The surface this antibody Fv covers on its target, a cupin from a Bacillota bacterium, is a patch of β-strands and the loops between them. It mixes acidic side chains with small nonpolar ones, glycines and exposed backbone. All the structures and binding outcomes here come from computation, and none has been measured.

Target: MKKFPEFIRNEKNRVPDAPEGMEGFVFDGADGSQVVLWENSSGGSVGLHSHDYWEYCYVLDGVYEGIVDGKPVTLGPGDECVIPPGVPHEGKHSANYRALDIFGGQRVKR

Starting design: VH: EVQLVESGGGLVQPGGSLRLSCAASGLTLSSYWMRWVRQAPGKGLEWVSLISRSGSTDYADSVKGRFIISRHNSKNILYLQMNSLRAEDTAVYFCARQSQSGGLDVWGQGTAVTVSA VL: DIQLTQSPSFLSASVGDRVTITCRASQGIGIWLAWYQQKPGRAPKLLIYAASILQSGVPSRFSGSGSGTVFTLTISSLQPEDFATYYCQQHSFFRLTFGQGTKLEIK

Structure prediction before any mutation:
Amino acid sequence: MKKFPEFIRNEKNRVPDAPEGMEGFVFDGADGSQVVLWENSSGGSVGLHSHDYWEYCYVLDGVYEGIVDGKPVTLGPGDECVIPPGVPHEGKHSANYRALDIFGGQRVKR
Amino acid sequence: EVQLVESGGGLVQPGGSLRLSCAASGLTLSSYWMRWVRQAPGKGLEWVSLISRSGSTDYADSVKGRFIISRHNSKNILYLQMNSLRAEDTAVYFCARQSQSGGLDVWGQGTAVTVSA
Amino acid sequence: DIQLTQSPSFLSASVGDRVTITCRASQGIGIWLAWYQQKPGRAPKLLIYAASILQSGVPSRFSGSGSGTVFTLTISSLQPEDFATYYCQQHSFFRLTFGQGTKLEIK
Repeated sequence: MKKFPEFIRNEKNRVPDAPEGMEGFVFDGADGSQVVLWENSSGGSVGLHSHDYWEYCYVLDGVYEGIVDGKPVTLGPGDECVIPPGVPHEGKHSANYRALDIFGGQRVKR
Repeated sequence: EVQLVESGGGLVQPGGSLRLSCAASGLTLSSYWMRWVRQAPGKGLEWVSLISRSGSTDYADSVKGRFIISRHNSKNILYLQMNSLRAEDTAVYFCARQSQSGGLDVWGQGTAVTVSA
Repeated sequence: DIQLTQSPSFLSASVGDRVTITCRASQGIGIWLAWYQQKPGRAPKLLIYAASILQSGVPSRFSGSGSGTVFTLTISSLQPEDFATYYCQQHSFFRLTFGQGTKLEIK
């Protein structure tokens, strides 16, 4: 599985309590936004949820299969998805999955 | 007016090679997942290969190592290079666009390939 | 790979009949199932995606249902133009498989 460069994989920025087989590295924007860089070695899922800020997802490796506002989306390398505030979404990802998530708010508390 | 038009099919001997083309109009190929799907005479549909937006590829086990999917972005043409052809590769070959929702929503009319001694 | 088995393989029905075609997956595939219609000598046409969502331009007499391993395509009132072969299709990440097809003949 391809890994992000070591300067991204800083332990101080590791997403706490990530599900088994999922690793993330979070970076705070000056505007209160967050970028999370995911390295998910095994397949997994994220249950139905919503949040009060925007989310932008860009897939680097592997595949994400999600349901956003009740509609299916399939994202592979080079694909992107925008989720407006309050919109319910859930999904699953393949093994060897890497993605960028940009949140218009604080997705990860630390 | 979105259209896919396949070409390059024909008669070829076992062990031979053939390159199929799929010309697109009304859509940019590199903005979509593109697939090749084949149908042997009197048989059902069989997926052959995929190329993602970033150029990642995958293949059905029956063709892996023999077929190569590719695209030329500025010409807006999808290709399938078929090598080491076998009788069981005889089929009509379709190119298709996969929507982000997962369905194959645009298809070409197909090009016929016959592999016979 | 995930196998899809359609039943019946062949169906003969009259105009106006309600027709149901079943697709069974060898393992759970959520809602990631599509249905296609193919007329002789033509490319397949997408009818239903995500198990139940009607593709734009498809008549409302077509509907889909199911999740997990068992899915159905229903034609509520069969029309003469519905003579065709119908295929279910799933995808799992990059991989994609089709059912073997159901040939529908109009009496």

Binder residues carry H: for the heavy chain or L: for the light chain, and target residues have no prefix. Numbering is sequential along each chain rather than following an antibody scheme.

At the start, H:W33 lies across V63, T74 and G76 and hydrogen-bonds to D79, while H:Q100 pairs its backbone with that of T74. The light chain surrounds P72 and reaches toward E65. Each design is built on, and compared with, the best one so far, called the reference.

L:A50Y is predicted to be strongly deleterious. The CDR-L2 alanine sits against P72, and with tyrosine there the complex cannot be modelled reliably. A methyl group beside a rigid proline ring may already fill the available space.

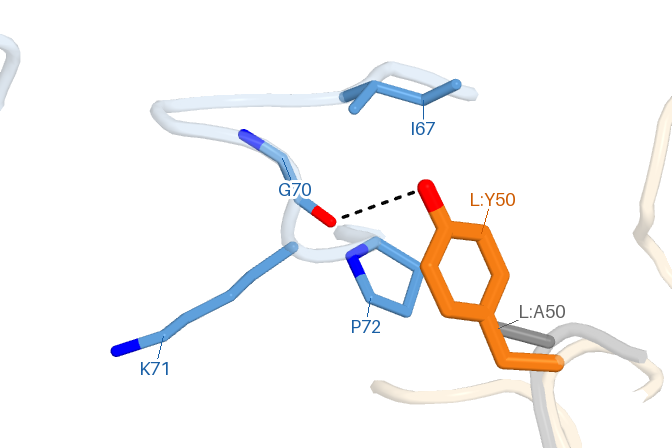
L:A50Y near I67, G70, K71 and P72, with the old side chain gray, the new one orange and target residues blue. Throughout, dashed lines are the polar contacts of just the one model drawn; the discussion ignores those that don't recur across predictions.

With L:S92Q + L:F94L, predicted affinity decreases sharply, and no dependable binding mode emerges. In CDR-L3, the serine only grazes E65, whereas the phenylalanine rests on V63 and P77. Leucine may cover that nonpolar patch less well, but the pair does not separate this from the effect of a longer glutamine.

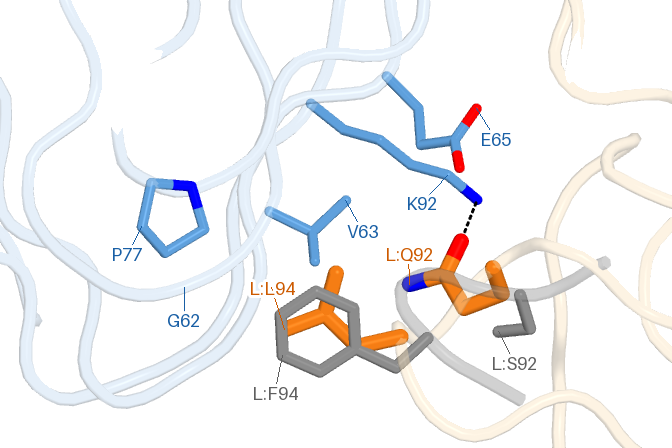
L:S92Q + L:F94L beside V63, E65, P77 and K92.

H:R53L + L:Y49M is predicted to diminish binding greatly. The CDR-H2 arginine forms a salt bridge with D79, which leucine cannot do, and the framework tyrosine leans on P72. The variant's placement is too uncertain to show which change matters.

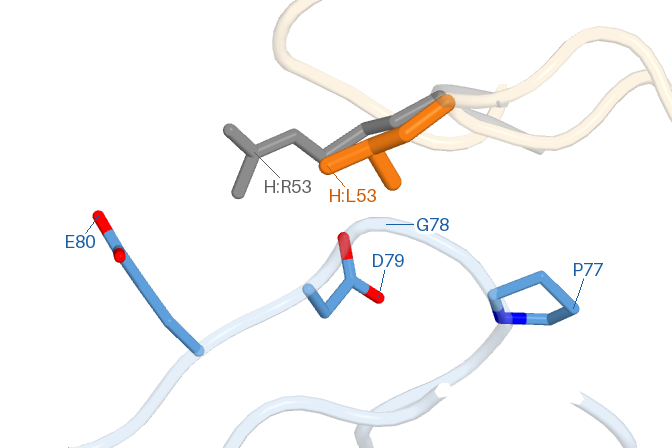
H:R53L overlaid on the reference complex, near P77, G78, D79 and E80.

For H:W33K + L:F93Y, predicted binding is much reduced, with no trustworthy complex. Lysine could pair with D79, but it lacks the broad face of the CDR-H1 tryptophan. L:F93 nestles among V63, E65, K92, H93 and S94, where an added hydroxyl may not fit. Either change could be responsible.

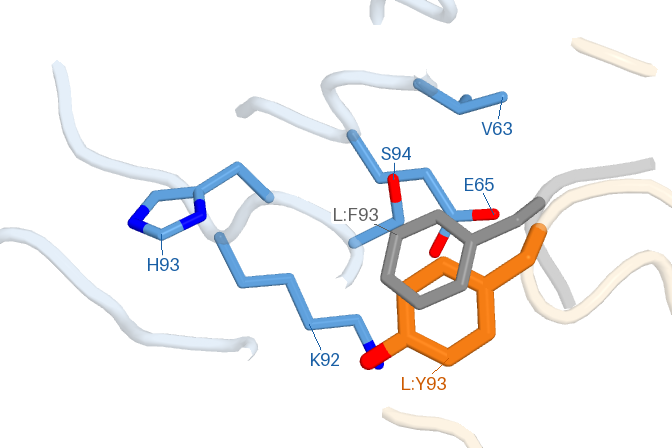
L:F93Y superimposed on the reference complex, among V63, E65, K92, H93 and S94.

H:S52Y + H:S56Y is predicted to boost binding greatly and becomes the reference. Both CDR-H2 serines merely brush P77. Now H:Y52 covers V63, G76 and P77, and H:Y56 also rests on P77. Aromatic rings pack well against proline and the exposed backbone of glycine, which probably explains the pair's gain.

Elsewhere, H:W33 picks up L75. The light chain gives a little back: L:W32 leaves V73, L:F94 eases off V63, and L:H91 loses its hydrogen bond to T74.

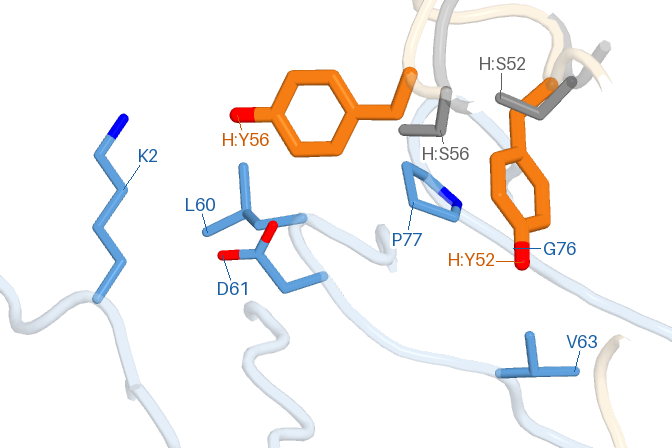
H:S52Y + H:S56Y around V63, G76 and P77.

Predicted affinity decreases steeply with H:S101I + L:S92K, and the Fv finds no convincing position. The CDR-H3 serine skims P72 and T74, and the light-chain serine skims E65. Lysine looks like a natural partner for that glutamate, but it also approaches the target's K92. Repulsion there or crowding by the branched isoleucine are both possible.

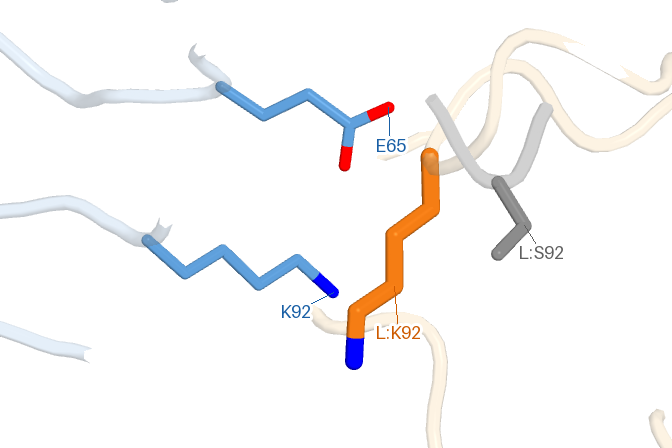
L:S92K overlaid on the reference complex, beside E65 and K92.

H:S99P is predicted to be beneficial and is carried forward. Neither serine nor proline makes lasting contact with the target from this CDR-H3 position. However, neighbouring H:Q100 gains a hydrogen bond to the E80 backbone, and L:H91 settles against T74. Proline restricts backbone motion, so it may hold the loop in a shape that suits the site.

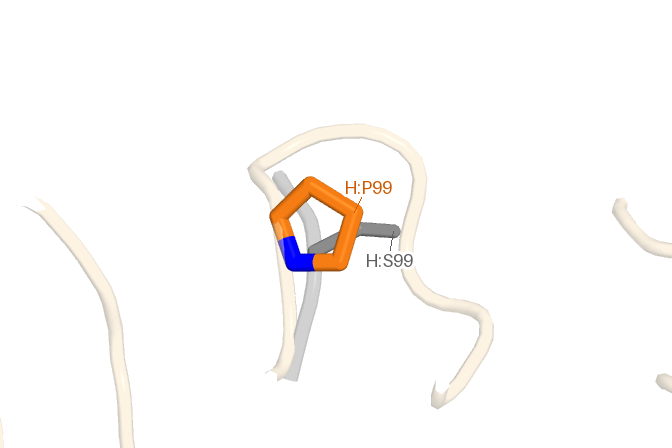
H:S99P, with no target residue near enough to draw.

With H:R53K + L:S92D, predicted binding is improved, and both substitutions join the reference. The arginine's packing and salt bridge with D79 give way to a lysine lying against G78, while the aspartate touches E65 as lightly as the serine did. These contacts do not explain the gain, though they show that this design can do without the salt bridge.

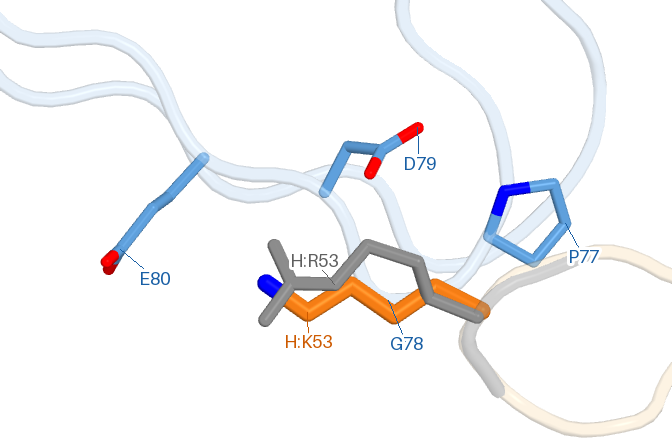
H:R53K next to P77, G78, D79 and E80.

L:W32N + L:D92K is predicted to be highly deleterious, leaving no reliable complex. The CDR-L1 tryptophan spans E65, G66 and P72, a stretch that a small polar asparagine could hardly cover. The accompanying charge reversal near E65 and K92 may also contribute.

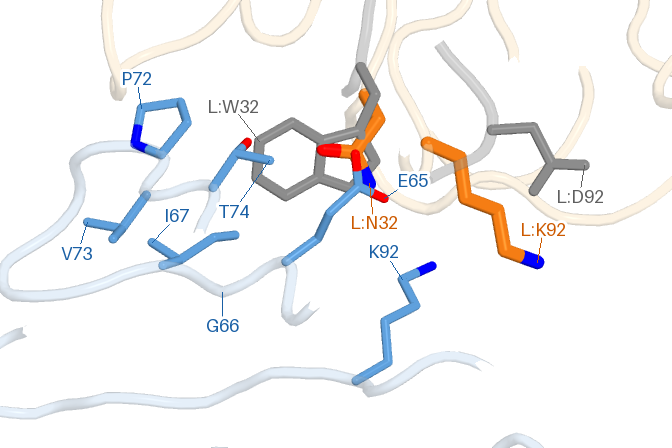
L:W32N + L:D92K facing E65, G66, P72 and K92.

H:S54W + L:H91Y is predicted to diminish binding severely. H:S54 tucks against P77 and hydrogen-bonds to its backbone through both main chain and hydroxyl. L:H91 now hydrogen-bonds to E65 and packs against it and T74. The variant cannot be placed with confidence, perhaps because one or both larger rings crowd these close polar contacts.

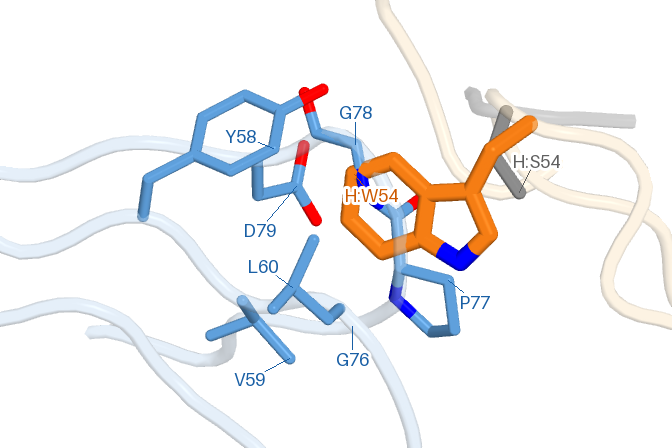
H:S54W superimposed on the reference complex, near L60, G76, P77, G78 and D79.

Predicted binding is also far weaker for H:S54M + L:F93V, whose arrangement is uncertain. Methionine removes the hydroxyl that bonds to the P77 backbone, and valine is probably too short to replace the phenylalanine's reach from V63 to S94. Their separate costs are unknown.

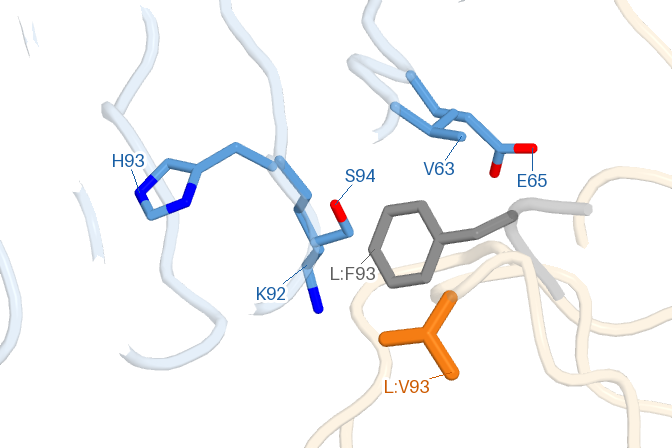
L:F93V among V63, E65, K92, H93 and S94.

H:K53L is predicted to be strongly deleterious on its own, and no credible complex forms in the model. The lysine lies on G78, beside the acidic D79 and E80. Even without a direct salt bridge, a flexible, positive side chain seems to suit this spot better than a branched hydrocarbon. The leucine may therefore account for the earlier H:R53L + L:Y49M result too.

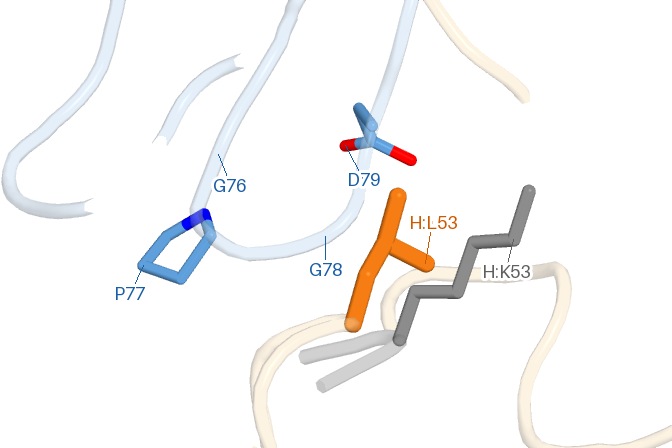
H:K53L overlaid on the reference complex, beside G76, P77, G78 and D79.

L:Y49M alone leaves predicted binding essentially unchanged, and the reference keeps its tyrosine. The ring packs against P72, while methionine only just reaches it. This framework contact appears to contribute little, which again points to the leucine in that earlier pair.

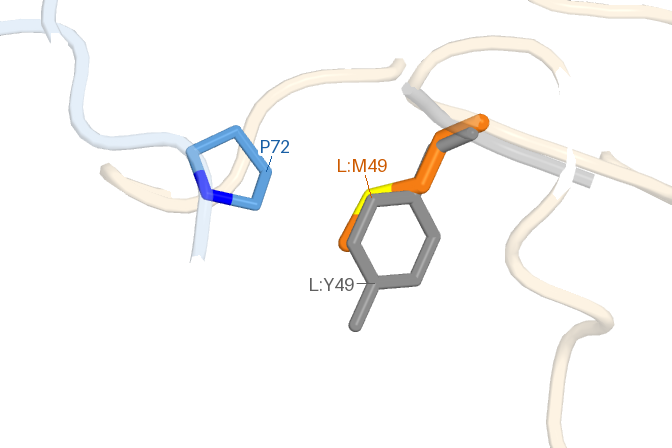
L:Y49M beside P72.

With H:K53S + L:A50L, predicted affinity decreases markedly, and the binding mode is unresolved. Serine removes the positive charge and reach over G78, while leucine adds bulk where alanine meets P72. Both positions have proved sensitive to single substitutions, so either could explain the drop.

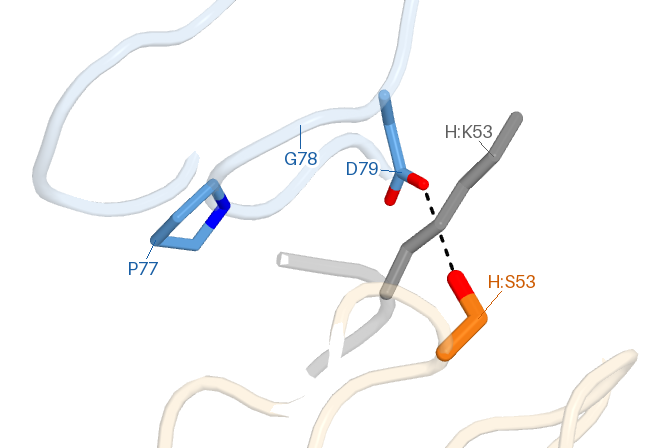
H:K53S near P77, G78 and D79.

H:K53H + H:Q98K is predicted to reduce binding greatly, again without a dependable complex. Histidine is shorter than lysine and mostly uncharged at neutral pH. The new CDR-H3 lysine replaces a glutamine that just grazes T74, possibly putting a charge where it finds no partner. The two effects cannot be separated.

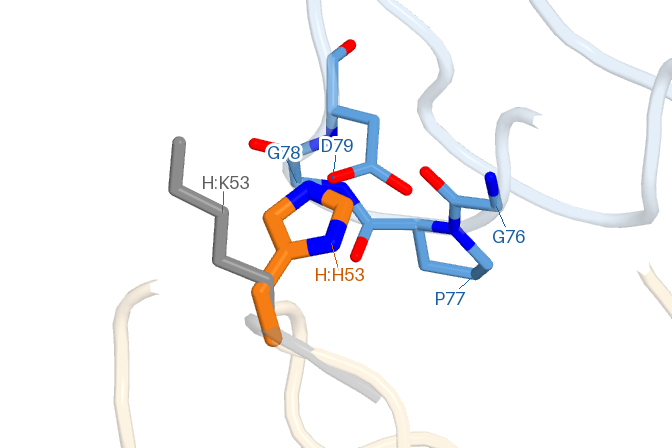
H:K53H superimposed on the reference complex, near G76, P77, G78 and D79.

H:S54G + L:F94L is predicted to be very deleterious, although the complex can still be modelled. Glycine loses the serine's hydrogen bonds and packing at P77, while leucine contacts V63 more closely than the phenylalanine did. H:Y52 gains packing and a hydrogen bond at D79, and H:K53 forms a salt bridge with it, but H:W33 comes away from V63, T74 and L75. The new polar contacts apparently cannot make up for the lost hold on P77 and the lost tryptophan packing.

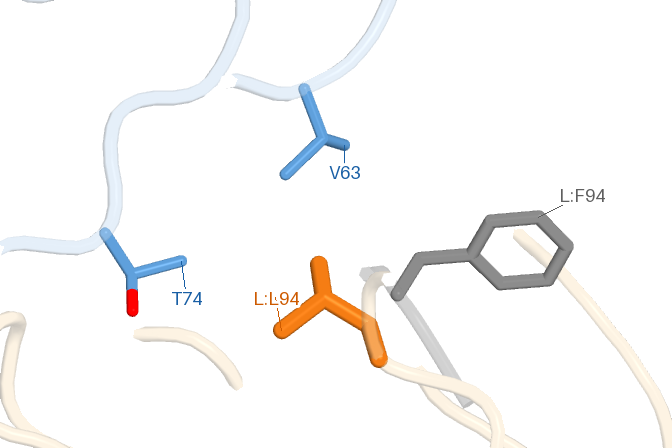
L:F94L near V63 and T74.

For L:A50E, predicted binding is sharply reduced, and the Fv has no well-defined position. Glutamate brings both length and charge to the spot where alanine meets the nonpolar ring of P72. Together with the tyrosine and leucine variants, this suggests that space here is tight.

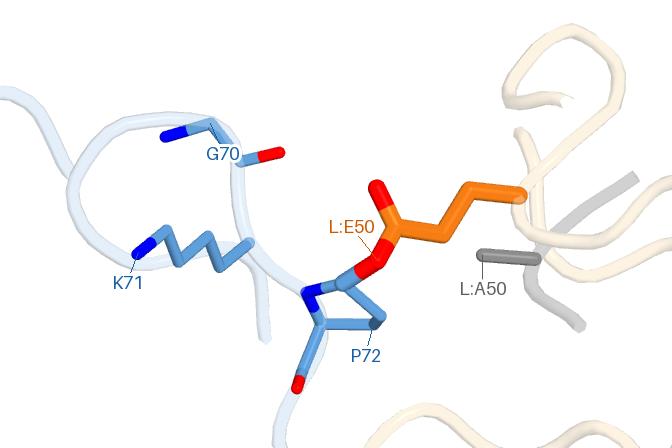
L:A50E beside G70, K71 and P72.

The best design overall carries H:S52Y + H:R53K + H:S56Y + H:S99P + L:S92D. It is predicted to bind far better than the start, with a confidently modelled interface.

Final design: VH: EVQLVESGGGLVQPGGSLRLSCAASGLTLSSYWMRWVRQAPGKGLEWVSLIYKSGYTDYADSVKGRFIISRHNSKNILYLQMNSLRAEDTAVYFCARQPQSGGLDVWGQGTAVTVSA VL: DIQLTQSPSFLSASVGDRVTITCRASQGIGIWLAWYQQKPGRAPKLLIYAASILQSGVPSRFSGSGSGTVFTLTISSLQPEDFATYYCQQHDFFRLTFGQGTKLEIK

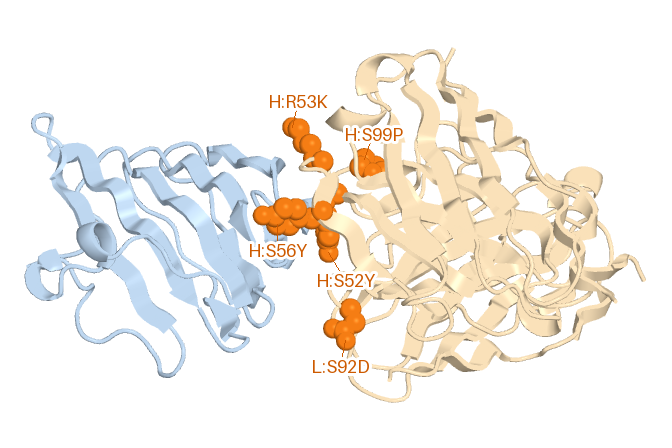
The final complex, with the target pale blue, the binder pale orange and side chains that differ from the start as orange spheres.

Against this target, the predictions favor broad aromatic cover of the surface formed by V63 and T74 through P77, supplied by H:W33 and the pair H:Y52 and H:Y56. They also favor hydrogen bonds to exposed backbone, from a small H:S54 at P77 and from H:Q100 at T74 and E80, with H:P99 probably steadying its loop. Near G78 and D79, H:53 does best with a long, positive side chain, whether or not it forms a salt bridge.

On the light chain, the favored designs keep L:A50 small against P72, aromatic L:W32 and L:F93 around E65, and L:H91 as a hydrogen-bond partner for it, though those last three change only in paired substitutions. L:92 accepts serine or aspartate, and L:49 tolerates methionine. The predictions argue most directly against bulky or acidic residues at L:50 and leucine at H:53. More tentatively, they argue against replacing H:S54, placing lysine at L:92, or trading central aromatic packing for extra charge pairs.